# Side-chain replacements in a minibinder against TsaE

The binder covered an exposed strand of bacterial TsaE, a tRNA threonylcarbamoyladenosine biosynthesis protein, together with the loops and helical segments beside it. This surface offered backbone groups for strand pairing and a mix of hydrophobic and charged side chains. All structures and effects on binding described here came from computational prediction, and none was measured in an experiment.

Target sequence: MPSRRLLADETATRTAGGKLARLVKPPLFVALKGELGAGKTTFAGGFAAGLGHKGAVASPTFAMVNEYRKLTPRVVHMDLYRAGPLDLPGLALEEYFEDAGAVCLVEWPENAGDLLPKDRLEVTLHHAKEGRTLAWHGTGARSKALAAKWRP

Starting binder, 66 residues: RRAPGARPIRVILRPPADPAPGIDPDVTMTFYLVPDEEGRLRFLGEDYSAEETEAAIAYYDATVVR

Predicted structure:
Amino acid sequence: MPSRRLLADETATRTAGGKLARLVKPPLFVALKGELGAGKTTFAGGFAAGLGHKGAVASPTFAMVNEYRKLTPRVVHMDLYRAGPLDLPGLALEEYFEDAGAVCLVEWPENAGDLLPKDRLEVTLHHAKEGRTLAWHGTGARSKALAAKWRP
Amino acid sequence: RRAPGARPIRVILRPPADPAPGIDPDVTMTFYLVPDEEGRLRFLGEDYSAEETEAAIAYYDATVVR
Repeated sequence: MPSRRLLADETATRTAGGKLARLVKPPLFVALKGELGAGKTTFAGGFAAGLGHKGAVASPTFAMVNEYRKLTPRVVHMDLYRAGPLDLPGLALEEYFEDAGAVCLVEWPENAGDLLPKDRLEVTLHHAKEGRTLAWHGTGARSKALAAKWRP
Repeated sequence: RRAPGARPIRVILRPPADPAPGIDPDVTMTFYLVPDEEGRLRFLGEDYSAEETEAAIAYYDATVVR
């Protein structure tokens, strides 16, 4: 059953990401859904900061994958906005998605087609009149347990 | 313009040892390269020229992955 919460502002969105980071154990796949500007990258930034990352987090302008290899667990942040269906075989995304030592945060996961892990946390952000709505659910056993613990 | 049918080439870019301000030293980036109509490699999904692509790759510690 999907859970929902109103996030009042950008700080609340970032805090939700950081709270999730405190609960995670690898592997974990997070599918970050929402329209452009809905807060997906802010959420990812809060997640990385929750694991100790000190730098700014931005969606790559020309990279598709940013890896934070010094974090524990390692974080793989992807933005698939520009990935076309004909590109998928050459991108080897399964190498990232199946990495047992990593947490993947993937923006625009719809563009990965059937490559998405079956056990994933689905996180959706939508614009609201003031702030954002956050909805989340797990699709498998590990992600459902995580979804039940997470208090954004 | 991207050449038809070309498969992307995966390139891993690590920041240099003493990066310029604005370059996050803790982030490893993965890019995908495709040839343009002239056979020069360009970043997939970006509007960068082949020259701009080459300059970016030369700045970083790059590894080509097949």

The binder's second strand paired with the target, its Thr28 and Thr30 making backbone hydrogen bonds to target Glu67 and Val65. Each mutant was made from the running best, initially the starting design, and compared with it.

## Arg14Tyr

Arg14Tyr was predicted to be tolerated, with little change in binding. In the binder's first strand, arginine had sat near the like charge of target Arg69, whereas tyrosine packed against that residue. Binder Phe31 meanwhile lost contact with target Ala63, which may have offset any relief from repulsion. The replacement was not kept.

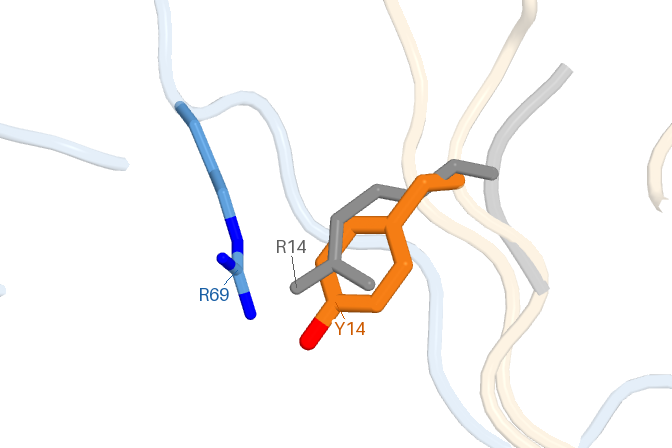
Arg14Tyr beside target Arg69, with the old side chain in gray, the new one in orange and the target's residue in blue. These views use one predicted model apiece and draw its polar contacts as dashes; the discussion ignores those that don't recur across predictions.

## Asp26Thr

Asp26Thr was expected neither to help nor to hurt. Threonine at this loop position still lay against target Lys70 but gave up the aspartate's salt bridge to it. Elsewhere, binder Leu44 reached target Met64, and binder Arg14 no longer sat close to target Arg69. Either the bridge mattered little or these shifts compensated. The starting design remained the running best.

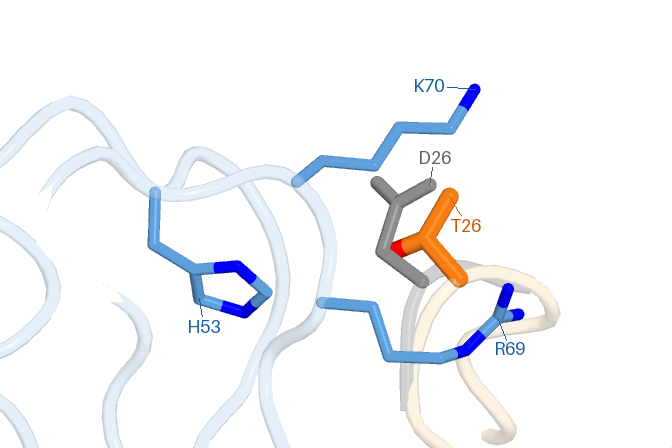
Asp26Thr with target His53, Arg69 and Lys70.

## Tyr32Ile

The Tyr32Ile mutant was predicted to bind far worse and was dropped. From the second strand, tyrosine had rested against target Met64 and Leu91 and hydrogen-bonded to the Leu91 backbone. The mutant could not be placed reliably on the target. Isoleucine is hydrophobic but has neither tyrosine's reach nor its hydroxyl, suggesting that hydrophobicity alone was insufficient here.

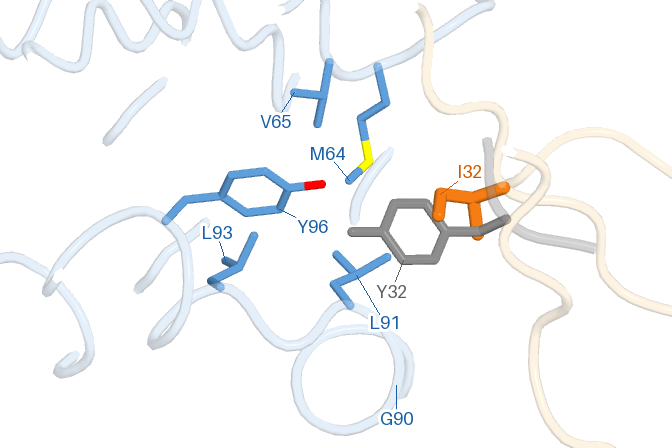
Tyr32Ile among target residues including Met64, Leu91 and Tyr96.

## Tyr32Arg

Tyr32Arg was predicted to be severely damaging and was not kept. No dependable binding arrangement emerged to compare with tyrosine's contacts to target Met64 and Leu91. Arginine is long and can donate hydrogen bonds, but its flexible, charged chain probably made a poor substitute for a rigid ring that positions a hydroxyl among nonpolar neighbors.

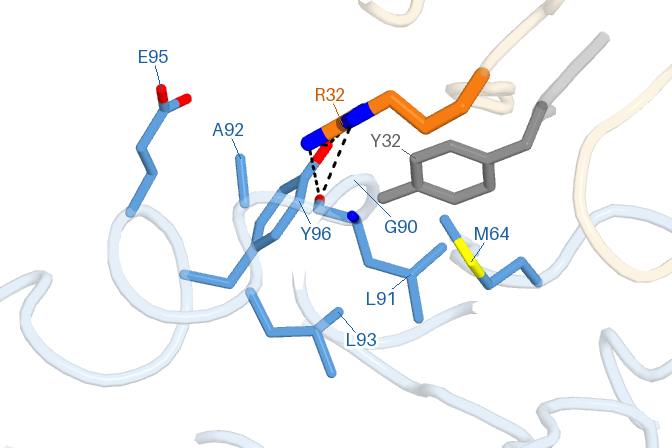
Tyr32Arg with nearby target residues, including Met64, Leu91 and Glu95.

## Pro8Leu

Predicted binding was about the same with Pro8Leu. The loop proline had touched target Gly90 and Leu91, and leucine kept those contacts while extending to Asp87. Binder Arg10 also gained a hydrogen bond to target Tyr96. The added contacts brought no evident advantage, and proline stayed.

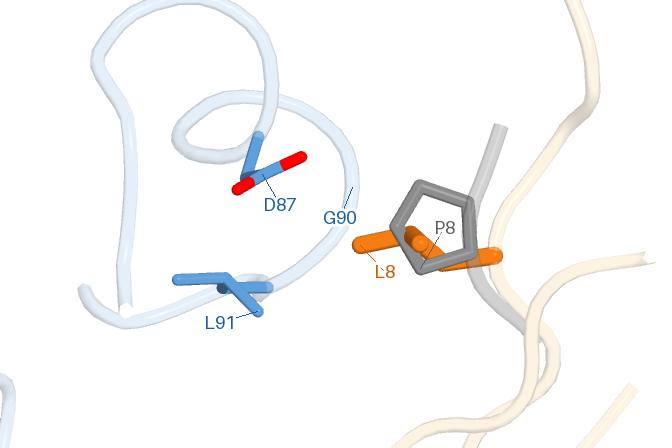
Pro8Leu beside target Asp87, Gly90 and Leu91.

## Val27Gln

Val27Gln was predicted to impair binding and was set aside. Valine, in the loop just before the pairing strand, had nestled against target Asn66 and Tyr68. The mutant's placement was too uncertain to assign contacts, although a longer, polar side chain plausibly suited this spot less well than a compact, nonpolar one.

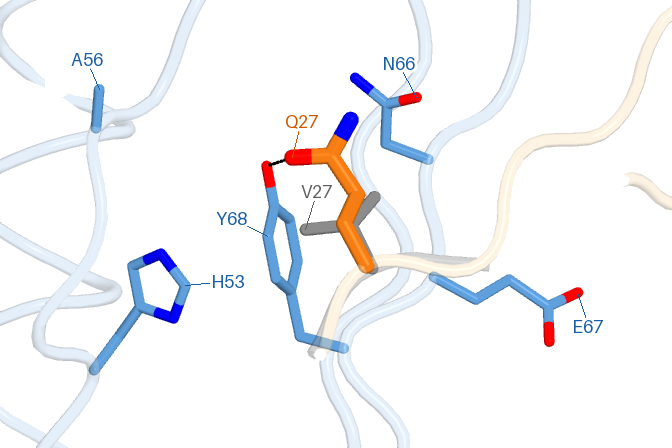
Val27Gln near target residues including His53, Asn66 and Tyr68.

## Met29Asn

Met29Asn was predicted to improve binding and became the running best. Methionine in the second strand had lain against target Ala63. Asparagine instead hydrogen-bonded to target Ser59 and Asn66 and touched Pro60, so its short amide appeared to match the polar groups there. Elsewhere, binder Leu44 gained contact with target Met64, while binder Thr28 lost its packing against target Arg69.

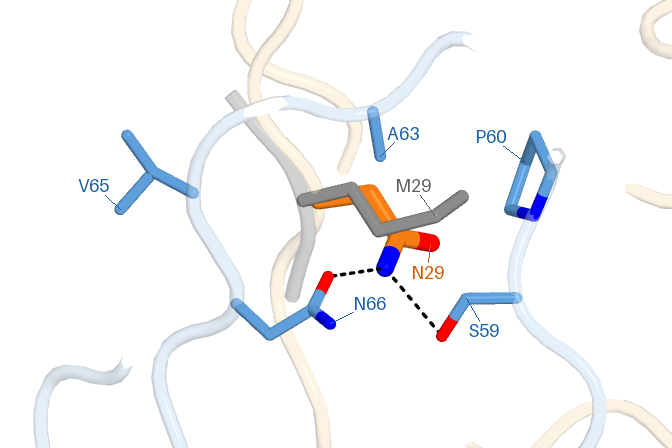
Met29Asn with target Ser59, Pro60, Ala63, Val65 and Asn66.

## Tyr32Phe

Tyr32Phe, made in the design carrying Asn29, was expected to hurt greatly and was discarded. Phenylalanine retains the ring that had met target Met64 and Leu91, yet the prediction yielded no trustworthy complex. Because only the hydroxyl was removed, its hydrogen bond to the target Leu91 backbone was probably important, a reading that also fitted the isoleucine and arginine results.

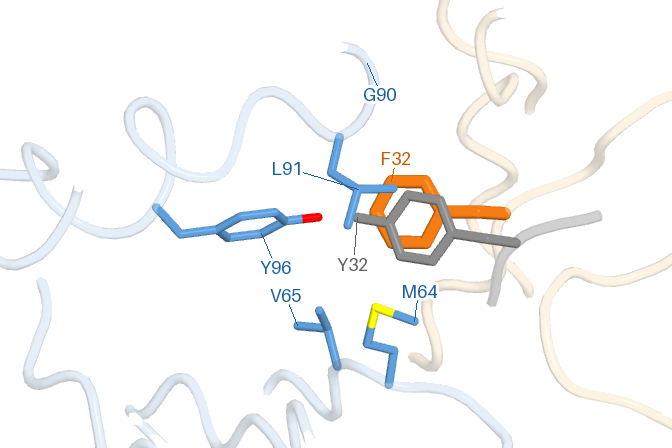
Tyr32Phe among target Met64, Val65, Gly90, Leu91 and Tyr96.

## Pro21Gly

With Pro21Gly, the binder was predicted to bind much worse, so proline was retained. Neither residue made a persistent target contact from this loop, and binder Arg14 merely ceased to lie near target Arg69. The contacts did not explain the outcome. Glycine may have loosened a loop that proline's restricted backbone had held in shape.

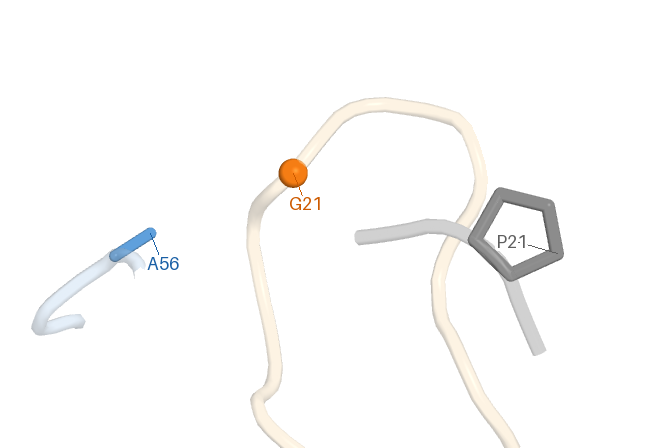
Pro21Gly with target Ala56, the old binder superimposed on the new pose.

## Arg10Pro

Arg10Pro was predicted to impair binding sharply and was not carried forward. Arginine in the first strand had formed a salt bridge with target Glu95 and a hydrogen bond to Tyr96, whereas proline made no lasting contact. Proline also lacks a backbone amide hydrogen, so it may have disturbed the strand as well.

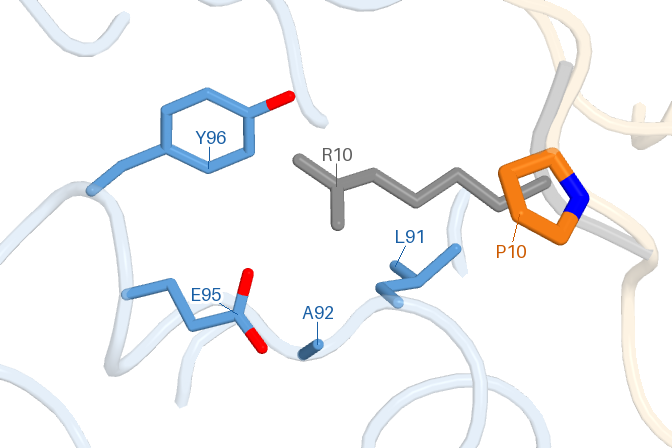
Arg10Pro beside target Leu91, Ala92, Glu95 and Tyr96.

## Val27Ser

Val27Ser was expected to hurt, and valine stayed. Serine in this loop still touched target Tyr68 but lost valine's contact with Asn66. Together with the glutamine result, this suggested a preference for valine's branched, nonpolar shape over polar side chains, whether short or long.

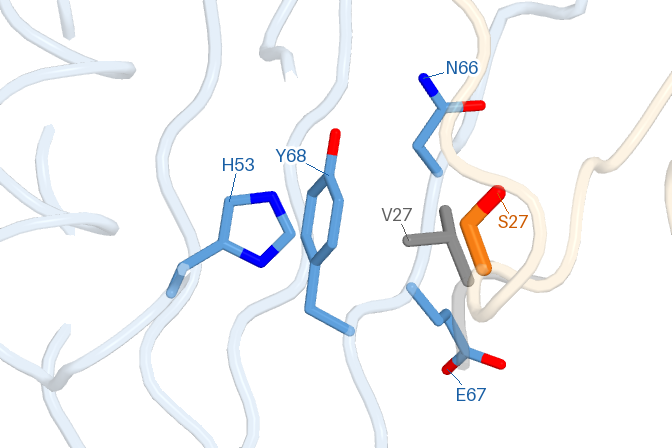
Val27Ser with target His53, Asn66, Glu67 and Tyr68.

## Arg2His

Arg2His was predicted to be highly damaging and was rejected. Near the binder's amino terminus, arginine had made a salt bridge with target Asp87. How the mutant sat on the target remained unresolved. Histidine is shorter and mostly uncharged at neutral pH, so it was unlikely to preserve that pairing.

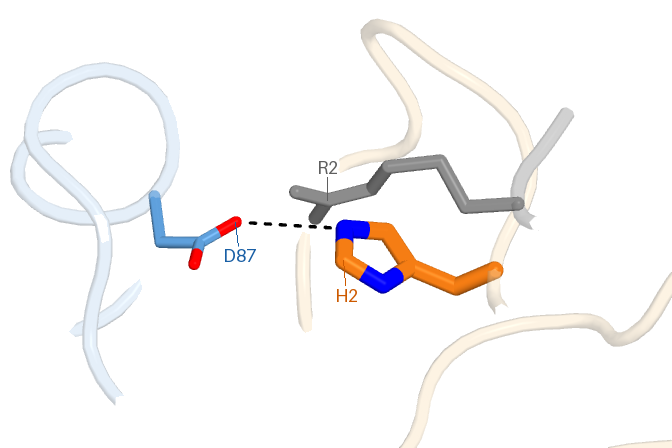
Arg2His beside target Asp87.

## Phe31Thr

Phe31Thr was predicted to be advantageous and joined Asn29 in the running best. Phenylalanine in the second strand had packed against target Phe62. Threonine kept that contact and added a hydrogen bond to the Phe62 backbone, while binder Leu13 also came against Phe62. The smaller, strand-favoring residue may have let the surrounding binder settle more closely.

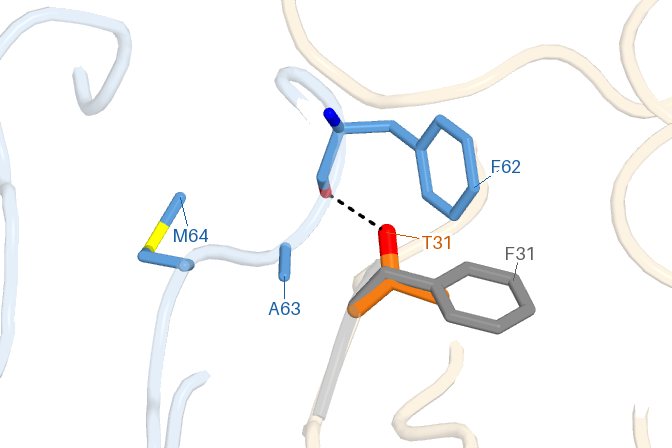
Phe31Thr with target Phe62, Ala63 and Met64.

## Ala56Lys

Ala56Lys was predicted to be tolerated but offered no clear gain, so it was not kept. At this position in the binder's helix, both alanine and lysine touched target Phe62. There seemed to be room for a longer side chain, although its charge found no partner on the target.

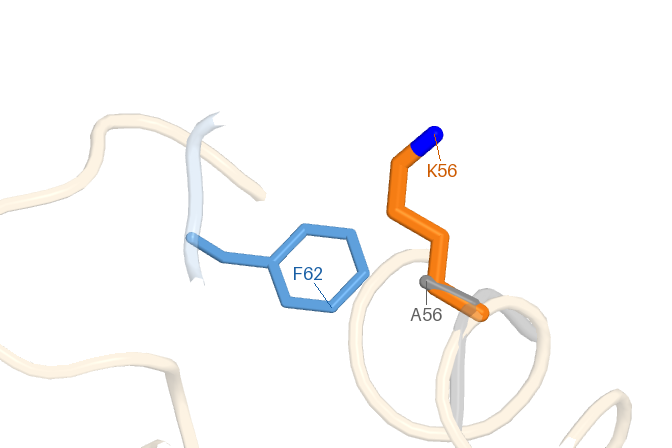
Ala56Lys beside target Phe62.

## Arg2Tyr

The Arg2Tyr mutant was predicted to bind worse, leaving the running best unchanged. The terminal loop's salt bridge to target Asp87 disappeared, and tyrosine formed no consistent contact in its place. As with histidine, the likely shortcoming was the absence of a positive charge able to reach the aspartate.

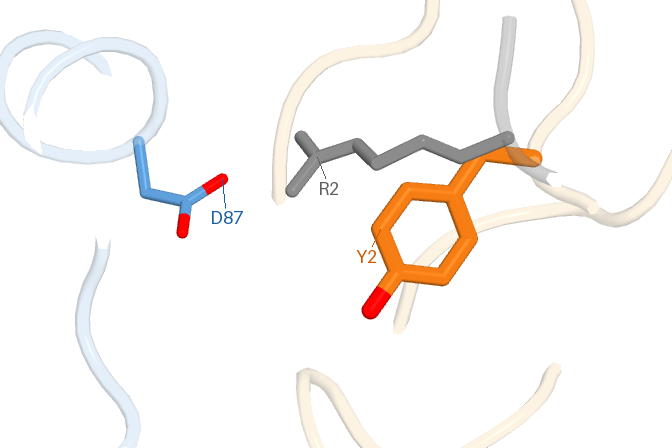
Arg2Tyr with target Asp87.

## Leu44Phe

Leu44Phe was expected to hurt substantially and was dropped. The loop leucine had rested on target Asp87, while phenylalanine touched Met64 and Ala83 as well. Binder Pro8, however, lost its own contact with target Asp87. The bulkier ring may have displaced neighboring parts of the binder, though the contacts alone did not account for so large an effect.

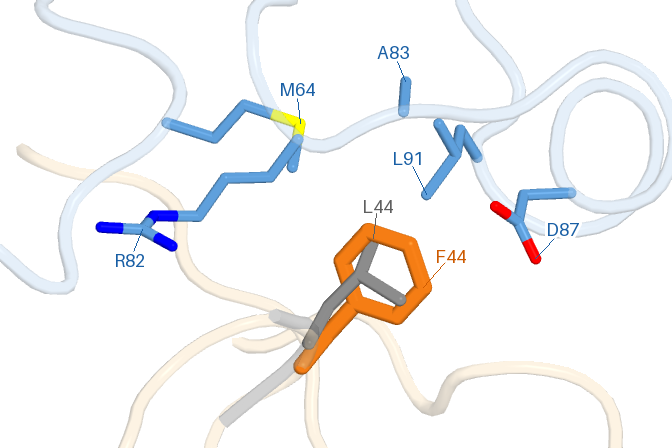
Leu44Phe among target Met64, Arg82, Ala83, Asp87 and Leu91.

## Tyr59Leu

The Tyr59Leu mutant was predicted to bind better and became the running best. Neither side chain at this helix position engaged the target consistently, but binder Glu46 gained contact with target Thr61. The benefit was presumably indirect, perhaps arising from altered packing within the binder.

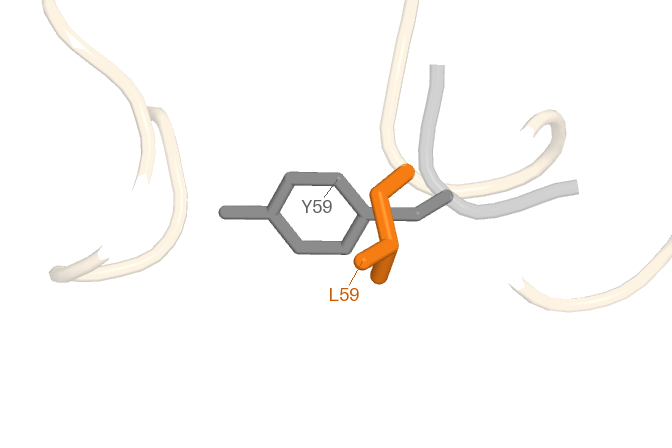
Tyr59Leu, with no target residue near enough to be drawn.

## The overall best design

The overall best carried Met29Asn + Phe31Thr + Tyr59Leu. It was predicted to bind far better than the starting design, and its interface was modelled with confidence.

Final sequence: RRAPGARPIRVILRPPADPAPGIDPDVTNTTYLVPDEEGRLRFLGEDYSAEETEAAIALYDATVVR

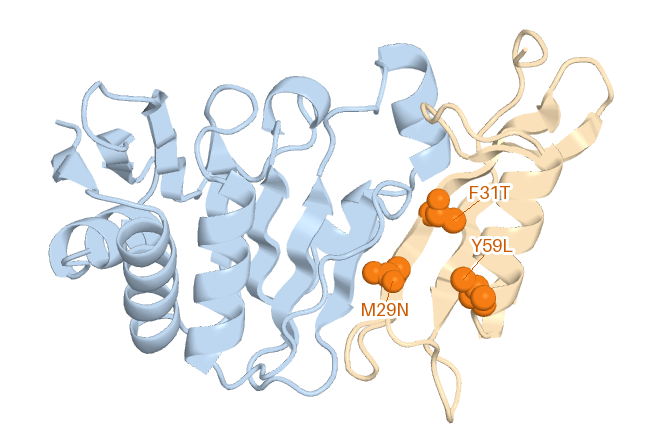
The whole final complex, with the target in pale blue, the binder in pale orange and the side chains of Met29Asn + Phe31Thr + Tyr59Leu as orange spheres.

## What TsaE wanted from a binder

The predictions favored a binder strand paired with the target backbone from Met64 to Glu67, carrying small hydrogen-bonding side chains: asparagine at position 29 for target Asn66, threonine at 30 for target Tyr96, and threonine at 31 for the backbone of target Phe62. Binder position 32 called for tyrosine, with its ring against target Met64 and Leu91 and its hydroxyl available to the Leu91 backbone.

Around that strand, they favored binder arginines at 2 and 10 opposite target Asp87 and Glu95, valine at 27 and leucine at 44. Target Phe62 was surrounded by binder Leu13, Phe43, Tyr48, Ala56 and Tyr60, among others, although most of these positions were not varied. Away from direct contact, proline at 21 and leucine at 59 were preferred.

The predictions argued against losing the tyrosine hydroxyl at binder position 32, removing either salt-bridging arginine, or introducing a polar residue at 27, phenylalanine at 44 or glycine at 21. Extra contacts alone did not ensure better predicted binding, and the gains made directly at the interface came with smaller side chains that formed new hydrogen bonds.